The target is a GIY-YIG nuclease family protein from Eggerthellaceae.

Target sequence: MQTDRRKELRDAYKSRRPDMGVVELRCTATGQHFLGITRDAAKELNSLRAKLNGGGHPNRPLQQLWSEHGENGFDFHVADTLEYENPEDVSADDLQALRDLLLAEDPEACKIWK

Starting antibody Fv, with VH and VL each numbered sequentially: VH: QVQLVQSGAEVKKPGASVKVSCKAFGYTFTDYLIHWVRQAPGQGLEWVGWIYPLINLTRYAQKFQGRVTMTRDTSISTAYMELSRLRSDDTAVYYCARSLGPTIELGLDYWGQGTMVTVSS VL: DIQMTQSPSSVSASVGDRVTIACQASQSVLDRLNWYQQRPGKAPQLLIYKASSLASGVPSRFSGSGSGTDFTLTINSLQPEDFATYYCQQALIKRSTFGGGTKLEIK

Backbone model:
């Protein structure tokens, strides 16, 4: 019963159509905001939250803002996505092109990751 | 030399669809946004949308959302605009135009010759 | 969508005159404002991009100014070839909007 339930949840997760694109973290107090590419936006936002709460994110300015303002001081959201039929048709270069397009719109935005 | 060459004039009945092509010459097709702009007879310019051919990303004016589809074929450097469920007020010249900068929209510095689409019963 | 209001809708002027055309956005578009000239039966041509930068080959009698919501195109010492319709365009990357146009006619 419990084992069947966990398998059902894993199967549903694997078959879902994740958002591929760019996620944004914005510090509401300062307006500083950070963009990062992802092949799975929901997973990336959860992973970023966990890493920043743990103090181990390598982007030192972002980590410092997070430590000062806390999780509740940030908005996270999906900034934009790419449509796909097969996930493998979306390359890292395609995701970087989308992020760079969004960064060009706002020169004050920074990358989440180098 | 940068050039955009569009398909020929179309006459359609209300309810039909039209697909206009825009073939690009003289530059790396995937590096620049292609905009579509229309102009009804005696009227001003109206932005329809753009496509970024590199990543097949599109943005449409709200008015056209759900009726317009922009696509491209990078192997022949051609962009397409398809407008469905046509009505008489879709009668216009439809232009394709290339952005000034590669990935940043700064201005439309190259324009196609225009394609007249006439919708009449 | 951002509304772009051009004024006046038409203006009559003589060769040699100075003409000013205004464009107002319903919200800030930063410096993402372009100007186009269109002669009858022709495709539009870019005059000004980023509010004040002249496009290649555009005579220096054309100038643009402004930022945020209020923008101006100025034509100094009008020439016969300047009698045309002029459009502003806000060009924020997600969506764009043209103004209604200003027809510049010979007096």
């Amino acid at each position: 019963m419990q084992t069947d339930r966990r398998k059902e949840l894993r199967d549903a997760y694997k078959s879902r159509r994740p958002d591929m694109g760019v996620v944004e973290l914005r510090c509401t107090a300062t307006g500083q905001h950070f963009l990062g590419i992802t092949r799975d936006a929901a997973k990336e936002l959860n992973s970023l939250r966990a890493k920043l709460n743990g103090g181990g994110h390598p982007n030192r300015p972002l980590q410092q803002l997070w430590s000062e303002h806390g999780e509740n001081g940030f908005d996270f959201h999906v900034a934009d996505t790419l449509e796909y039929e097969n996930p493998e048709d979306v390359s890292a270069d395609d995701l970087q092109a989308l992020r760079d397009l969004l960064l060009a719109e706002d020169p004050e935005a920074c990358k989440i990751w180098k | 030399q940068v050039q955009l060459v569009q398909s020929g004039a179309e006459v359609k009945k209300p309810g039909a669809s039209v697909k206009v092509s825009c073939k690009a010459f003289g530059y790396t097709f995937t590096d620049y946004l292609i905009h579509w702009v229309r102009q009804a007879p005696g009227q001003g310019l109206e932005w329809v949308g753009w496509i970024y051919p590199l990543i097949n990303l599109t943005r449409y004016a709200q008015k056209f959302q759900g009726r317009v589809t922009m696509t491209r074929d990078t192997s022949i450097s051609t962009a397409y605009m398809e407008l469905s469920r046509l009505r008489s007020d879709d009668t216009a010249v439809y232009y394709c135009a290339r952005s000034l900068g590669p990935t940043i929209e700064l201005g439309l510095d190259y324009w196609g010759q225009g394609t007249m689409v006439t919708v009449s019963s | 969508d951002i509304q772009m209001t051009q004024s006046p809708s038409s203006v009559s002027a003589s060769v040699g005159d100075r003409v000013t055309i205004a464009c107002q956005a319903s919200q800030s578009v930063l410096d993402r404002l372009n100007w186009y000239q269109q002669r009858p039966g022709k495709a539009p041509q870019l005059l000004i991009y980023k509010a004040s930068s002249l496009a290649s080959g555009v005579p220096s009698r054309f100038s643009g100014s402004g930022s945020g919501t209020d923008f101006t195109l100025t034509i100094n010492s009008l020439q016969p070839e300047d009698f045309a319709t002029y459009y502003c365009q806000q060009a924020l990357i997600k969506r764009s909007t043209f103004g209604g146009g200003t027809k510049l006619e010979i007096k």

All structures and binding effects described here come from computation, not measurement.

What is the effect of tyrosine in place of VL Arg32, in CDR-L1?

Prediction: The mutant is predicted to bind more weakly than the starting design. Arg32 hydrogen-bonds to the backbone of target Ala104, while the tyrosine cannot be placed reliably. Losing that bond with no evident replacement may be the cost.

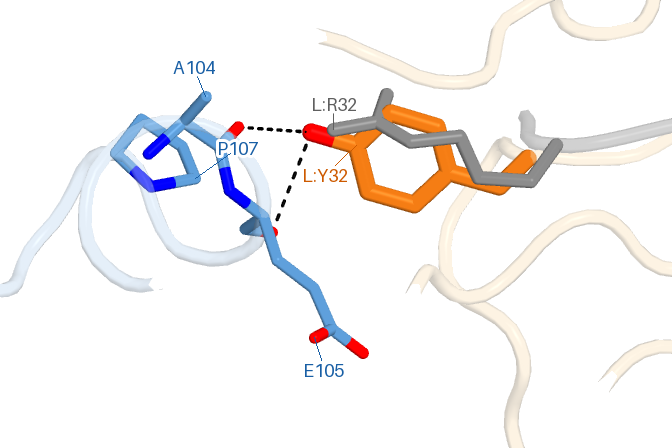
Tyrosine (orange) in place of VL Arg32 (gray), with target Ala104, Glu105 and Pro107 (blue). These views use one predicted model apiece and draw its polar contacts as dashes; only those that persist from model to model count as bonds in the text.

How does tyrosine fare in place of VH Thr103, in CDR-H3?

Prediction: Weaker binding is expected. Thr103 only grazes target Leu101. A large ring may not fit here, though its position is uncertain.

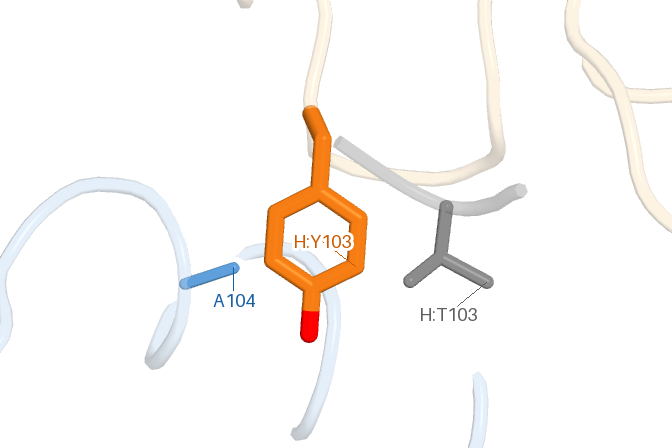
Tyrosine in place of VH Thr103, overlaid on the earlier pose, with target Ala104.

What about tryptophan in place of VH Ile55, in CDR-H2?

Prediction: This mutant is predicted to bind more weakly. Ile55 rests against target Leu82, Asp94 and Leu98. Tryptophan has no dependable placement and may be too bulky for that patch.

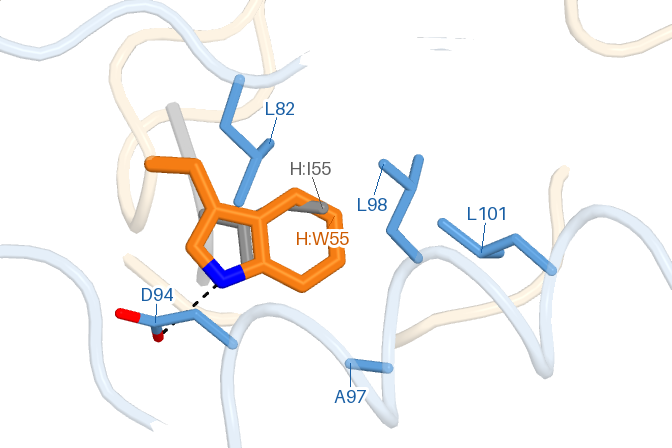
Tryptophan in place of VH Ile55, with target Leu82, Asp94 and Leu98.

What does methionine do in place of VL Lys94, in CDR-L3?

Prediction: It weakens predicted binding. Lys94 brushes target Ala79 and Glu105, and methionine's contacts are unresolved. A positive charge near the glutamate may be useful.

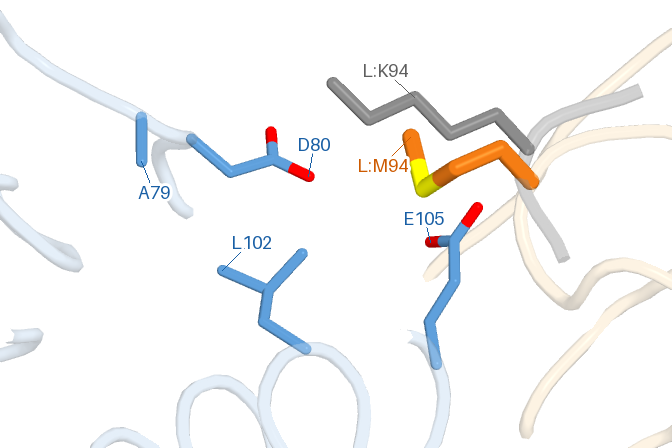
Methionine in place of VL Lys94, with target Ala79 and Glu105.

What happens with tyrosine in place of VH Ile104 and valine in place of VL Ile93?

Prediction: The double mutant is predicted to bind more weakly. Ile104 in CDR-H3 lies against target Ala104, and Ile93 in CDR-L3 against target Leu101 and Glu105. Neither replacement is placed with confidence, and their effects cannot be separated.

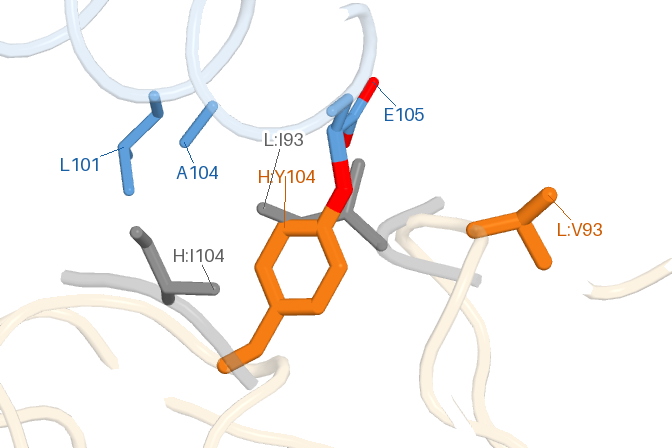
Tyrosine in place of VH Ile104 and valine in place of VL Ile93, with target Leu101, Ala104 and Glu105.

How does phenylalanine fare in place of VH Leu57, in CDR-H2?

Prediction: The mutant is predicted to bind more tightly and becomes the current lead. Leucine only skims target Thr81, Leu82, Leu98 and Leu101, whereas phenylalanine packs against those leucines and target Asp80. Its flat ring probably covers this largely hydrophobic surface more fully.

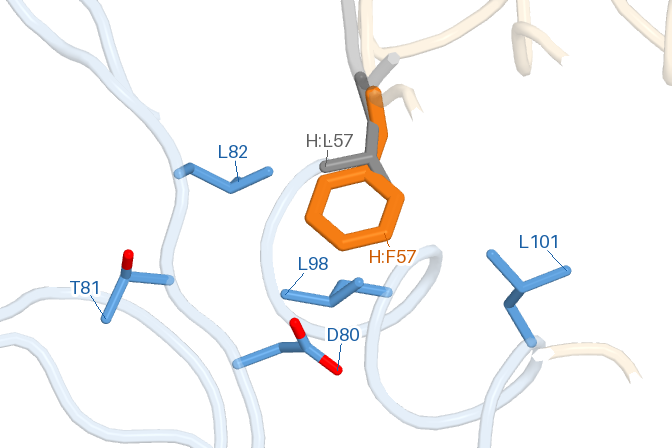
Phenylalanine in place of VH Leu57, with target Asp80, Leu82, Leu98 and Leu101.

What about tryptophan in place of VH Phe57?

Prediction: Modelled binding is much weaker than the current lead's. Phenylalanine's packing on the target leucines gives way to no clear arrangement, suggesting that the double ring exceeds the available space.

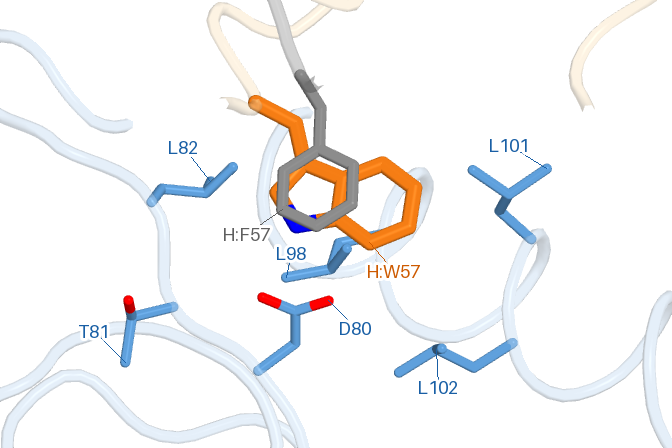
Tryptophan in place of VH Phe57, with target Asp80, Leu82, Leu98 and Leu101.

What is the effect of glutamine in place of VH Tyr52, in CDR-H2?

Prediction: This mutant is predicted to bind much more weakly. Tyr52 sits against target Leu101, while glutamine's position is uncertain. A flexible, polar side chain is probably a poor substitute for a ring on this nonpolar part of the helix.

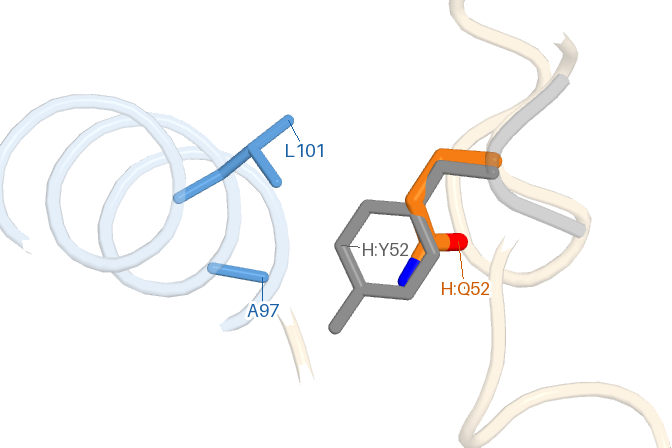
Glutamine in place of VH Tyr52, overlaid on the earlier pose, with target Ala97 and Leu101.

What follows from valine in place of VH Tyr52 and threonine in place of VH Phe57?

Prediction: Far weaker binding is expected. Both rings pack against target Leu101, and neither smaller residue can be located reliably. Lost hydrophobic coverage is a likely cause, though each mutation's share is unknown.

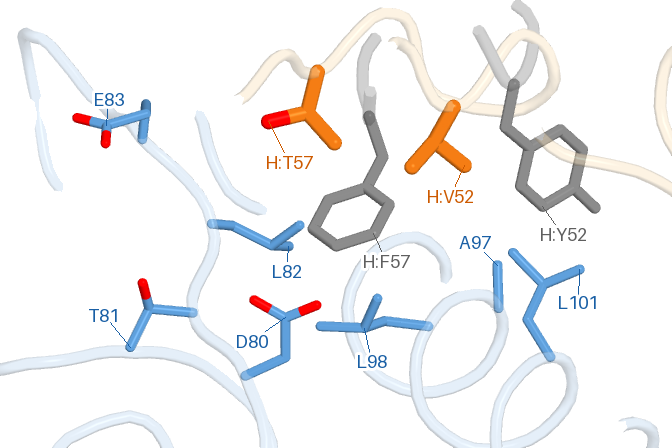
Valine in place of VH Tyr52 and threonine in place of VH Phe57, with target Leu82, Ala97, Leu98 and Leu101.

What does leucine do in place of VH Ile104?

Prediction: Computed binding is essentially unchanged, and the current lead keeps isoleucine. In this background neither isomer makes lasting contact with the target, which may explain the tolerance.

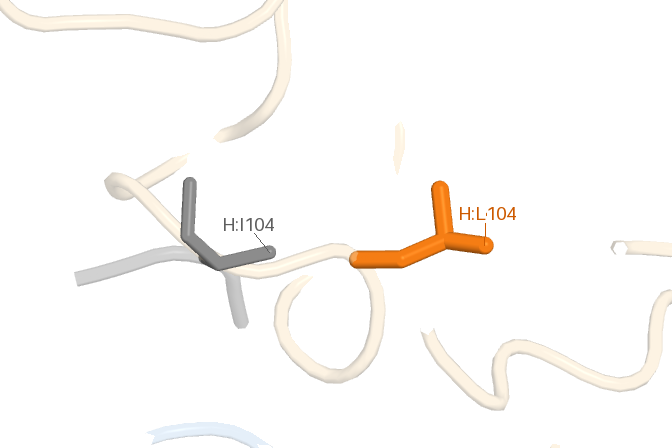
Leucine in place of VH Ile104, with the earlier binder overlaid on the new pose and no target residue close enough to draw.

How does tyrosine fare in place of VH Arg59, in CDR-H2?

Prediction: The mutant is predicted to bind far more weakly. Arg59 forms a salt bridge with target Asp80. Tyrosine, whose placement is unresolved, lacks the charge for that pairing, which probably explains the loss.

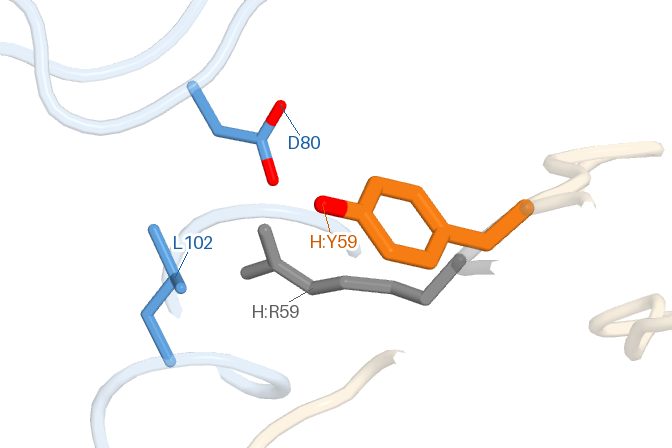
Tyrosine in place of VH Arg59, with target Asp80 and Leu102.

What happens with proline in place of VL Lys94?

Prediction: Binding is predicted to weaken. Proline packs against target Glu105, which lysine only brushes, but VL Arg32 loses its hydrogen bond to the backbone of target Ala104. That loss, or the missing charge as with methionine, may outweigh the added packing.

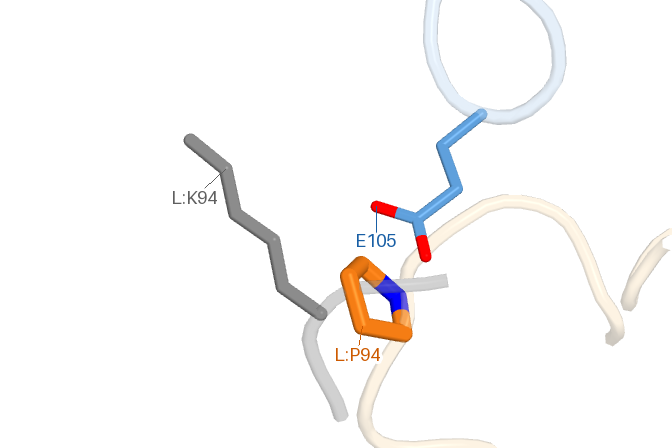
Proline in place of VL Lys94, with target Glu105.

What about asparagine in place of VH Arg59?

Prediction: Much weaker binding is predicted. No well-defined contact replaces the salt bridge to target Asp80. Since small and large neutral residues both fare badly, arginine's charge and reach appear to matter.

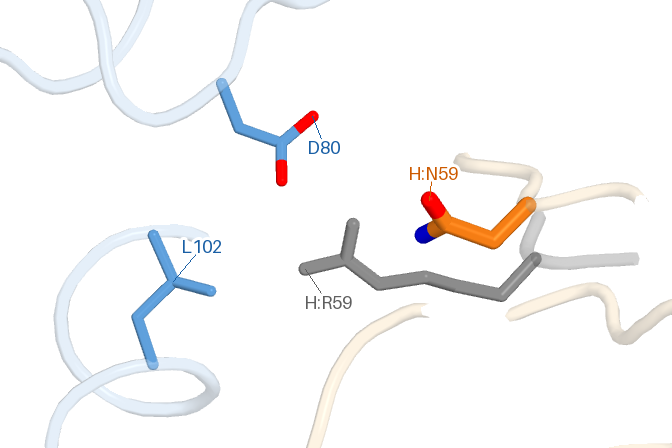
Asparagine in place of VH Arg59, with target Asp80 and Leu102.

What is the effect of tyrosine in place of VL Arg32 together with threonine in place of VL Ser53?

Prediction: The mutant is predicted to bind about as tightly as the current lead, and neither mutation is kept. Arg32 hydrogen-bonds to the backbone of target Ala104 and Glu105 and packs against the latter, while tyrosine just reaches target Pro107. Neither residue at position 53, in CDR-L2, steadily touches the target. These contacts do not explain why losing the bonds costs so little.

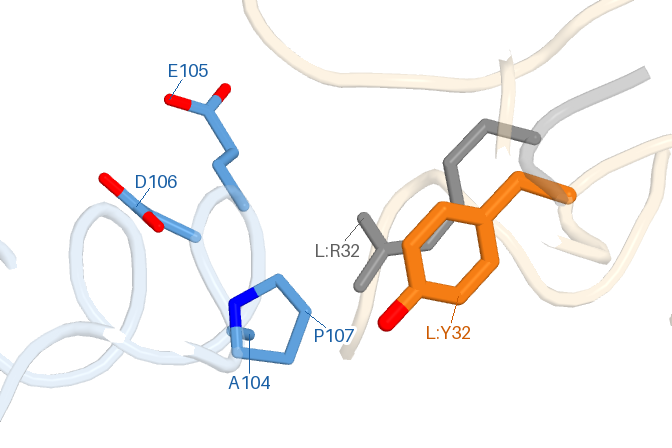
Tyrosine in place of VL Arg32, with target Ala104, Glu105 and Pro107.

What follows from tyrosine in place of VL Arg32 together with glycine in place of VL Ile93?

Prediction: This mutant is predicted to bind much more tightly and becomes the current lead. Arginine's hydrogen bonds are gone, but tyrosine now packs against target Pro107. Ile93 packs against target Leu101 and Glu105 and bonds to the latter through its own backbone; glycine gives up the packing and makes a backbone-to-backbone hydrogen bond with Glu105. Removing the side chain may let the loop and the ring settle closer, but glycine is not tested alone, so the gain belongs to the pair.

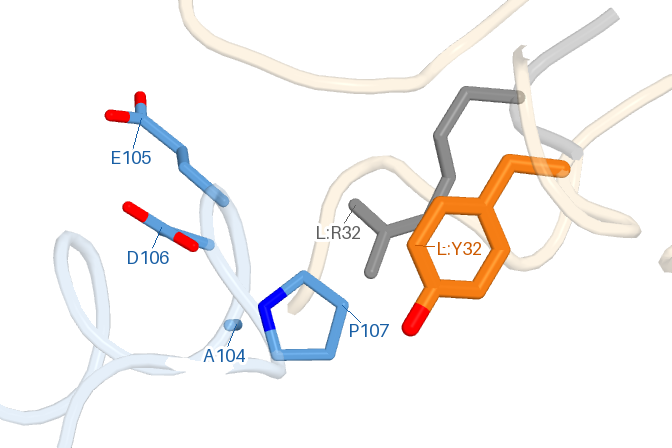
Tyrosine in place of VL Arg32, with target Ala104, Glu105, Asp106 and Pro107.

How does histidine fare in place of VL Gly93?

Prediction: The mutant is expected to bind more weakly. The backbone hydrogen bond to target Glu105 disappears, and histidine gains no stable contact. Its side chain may prevent the backbones from approaching closely.

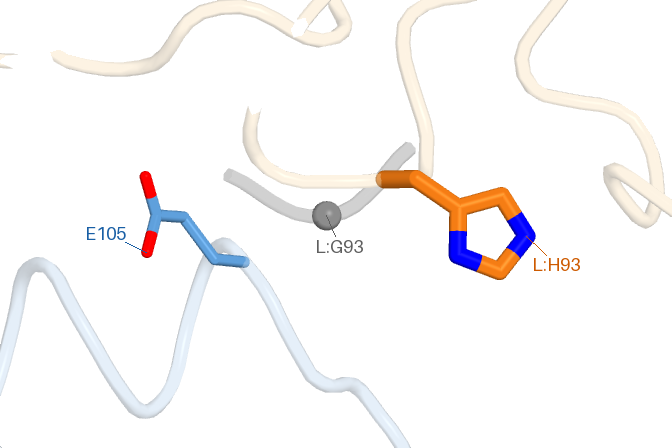
Histidine in place of VL Gly93, with target Glu105.

What does proline do in place of VH Ile104?

Prediction: Tighter binding is predicted, and this mutant becomes the current lead. Isoleucine has no persistent contact in this background, whereas proline packs against target Leu101. Its rigid ring may hold CDR-H3 against the helix.

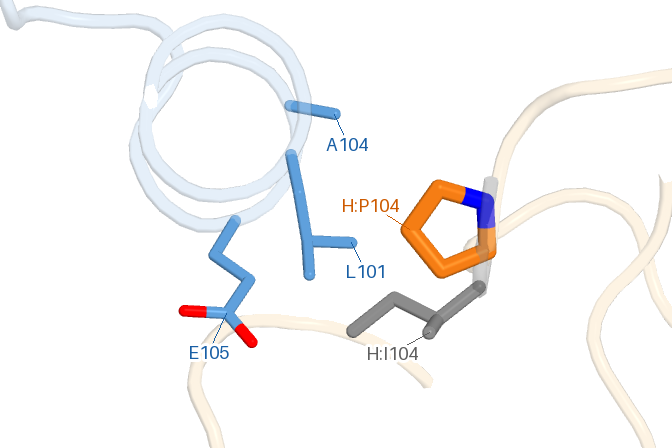
Proline in place of VH Ile104, with target Leu101, Ala104 and Glu105.

The best design overall carries VH Phe57 and Pro104 with VL Tyr32 and Gly93. It is predicted to bind much more tightly than the start, with a confidently modelled interface.

Final sequence: VH: QVQLVQSGAEVKKPGASVKVSCKAFGYTFTDYLIHWVRQAPGQGLEWVGWIYPLINFTRYAQKFQGRVTMTRDTSISTAYMELSRLRSDDTAVYYCARSLGPTPELGLDYWGQGTMVTVSS VL: DIQMTQSPSSVSASVGDRVTIACQASQSVLDYLNWYQQRPGKAPQLLIYKASSLASGVPSRFSGSGSGTDFTLTINSLQPEDFATYYCQQALGKRSTFGGGTKLEIK

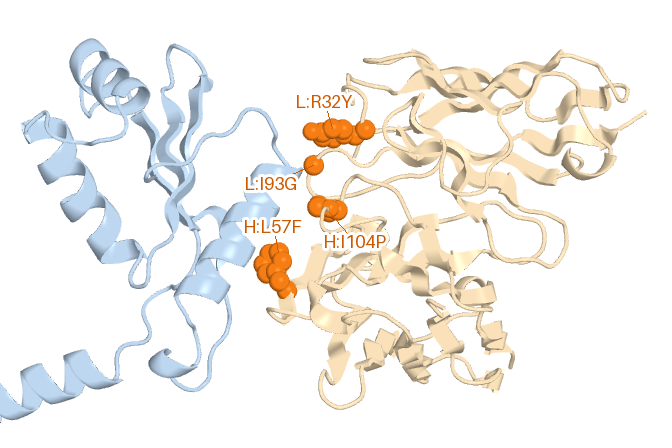
The final complex, with the target pale blue, the binder pale orange and the mutated side chains as orange spheres.

Against this target, the predictions favor closely fitted hydrophobic cover over its Leu82, Ala97, Leu98 and Leu101. VH supplies this through aromatic Trp50, Tyr52 and Phe57, branched Ile55 and compact Pro104. They also favor a long, positive side chain at VH 59, where arginine forms salt bridges with target Asp80 and Glu105 in the final design. On the VL side, Leu30, Tyr32 and Leu92 pack against target Pro107, and the tyrosine is favored in combination with Gly93, whose backbone bonds to that of target Glu105.

The predictions argue against tryptophan at VH 55 or 57, tyrosine at VH 103, giving up the ring at VH 52, histidine at VL 93, and neutral replacements for VH Arg59 or VL Lys94.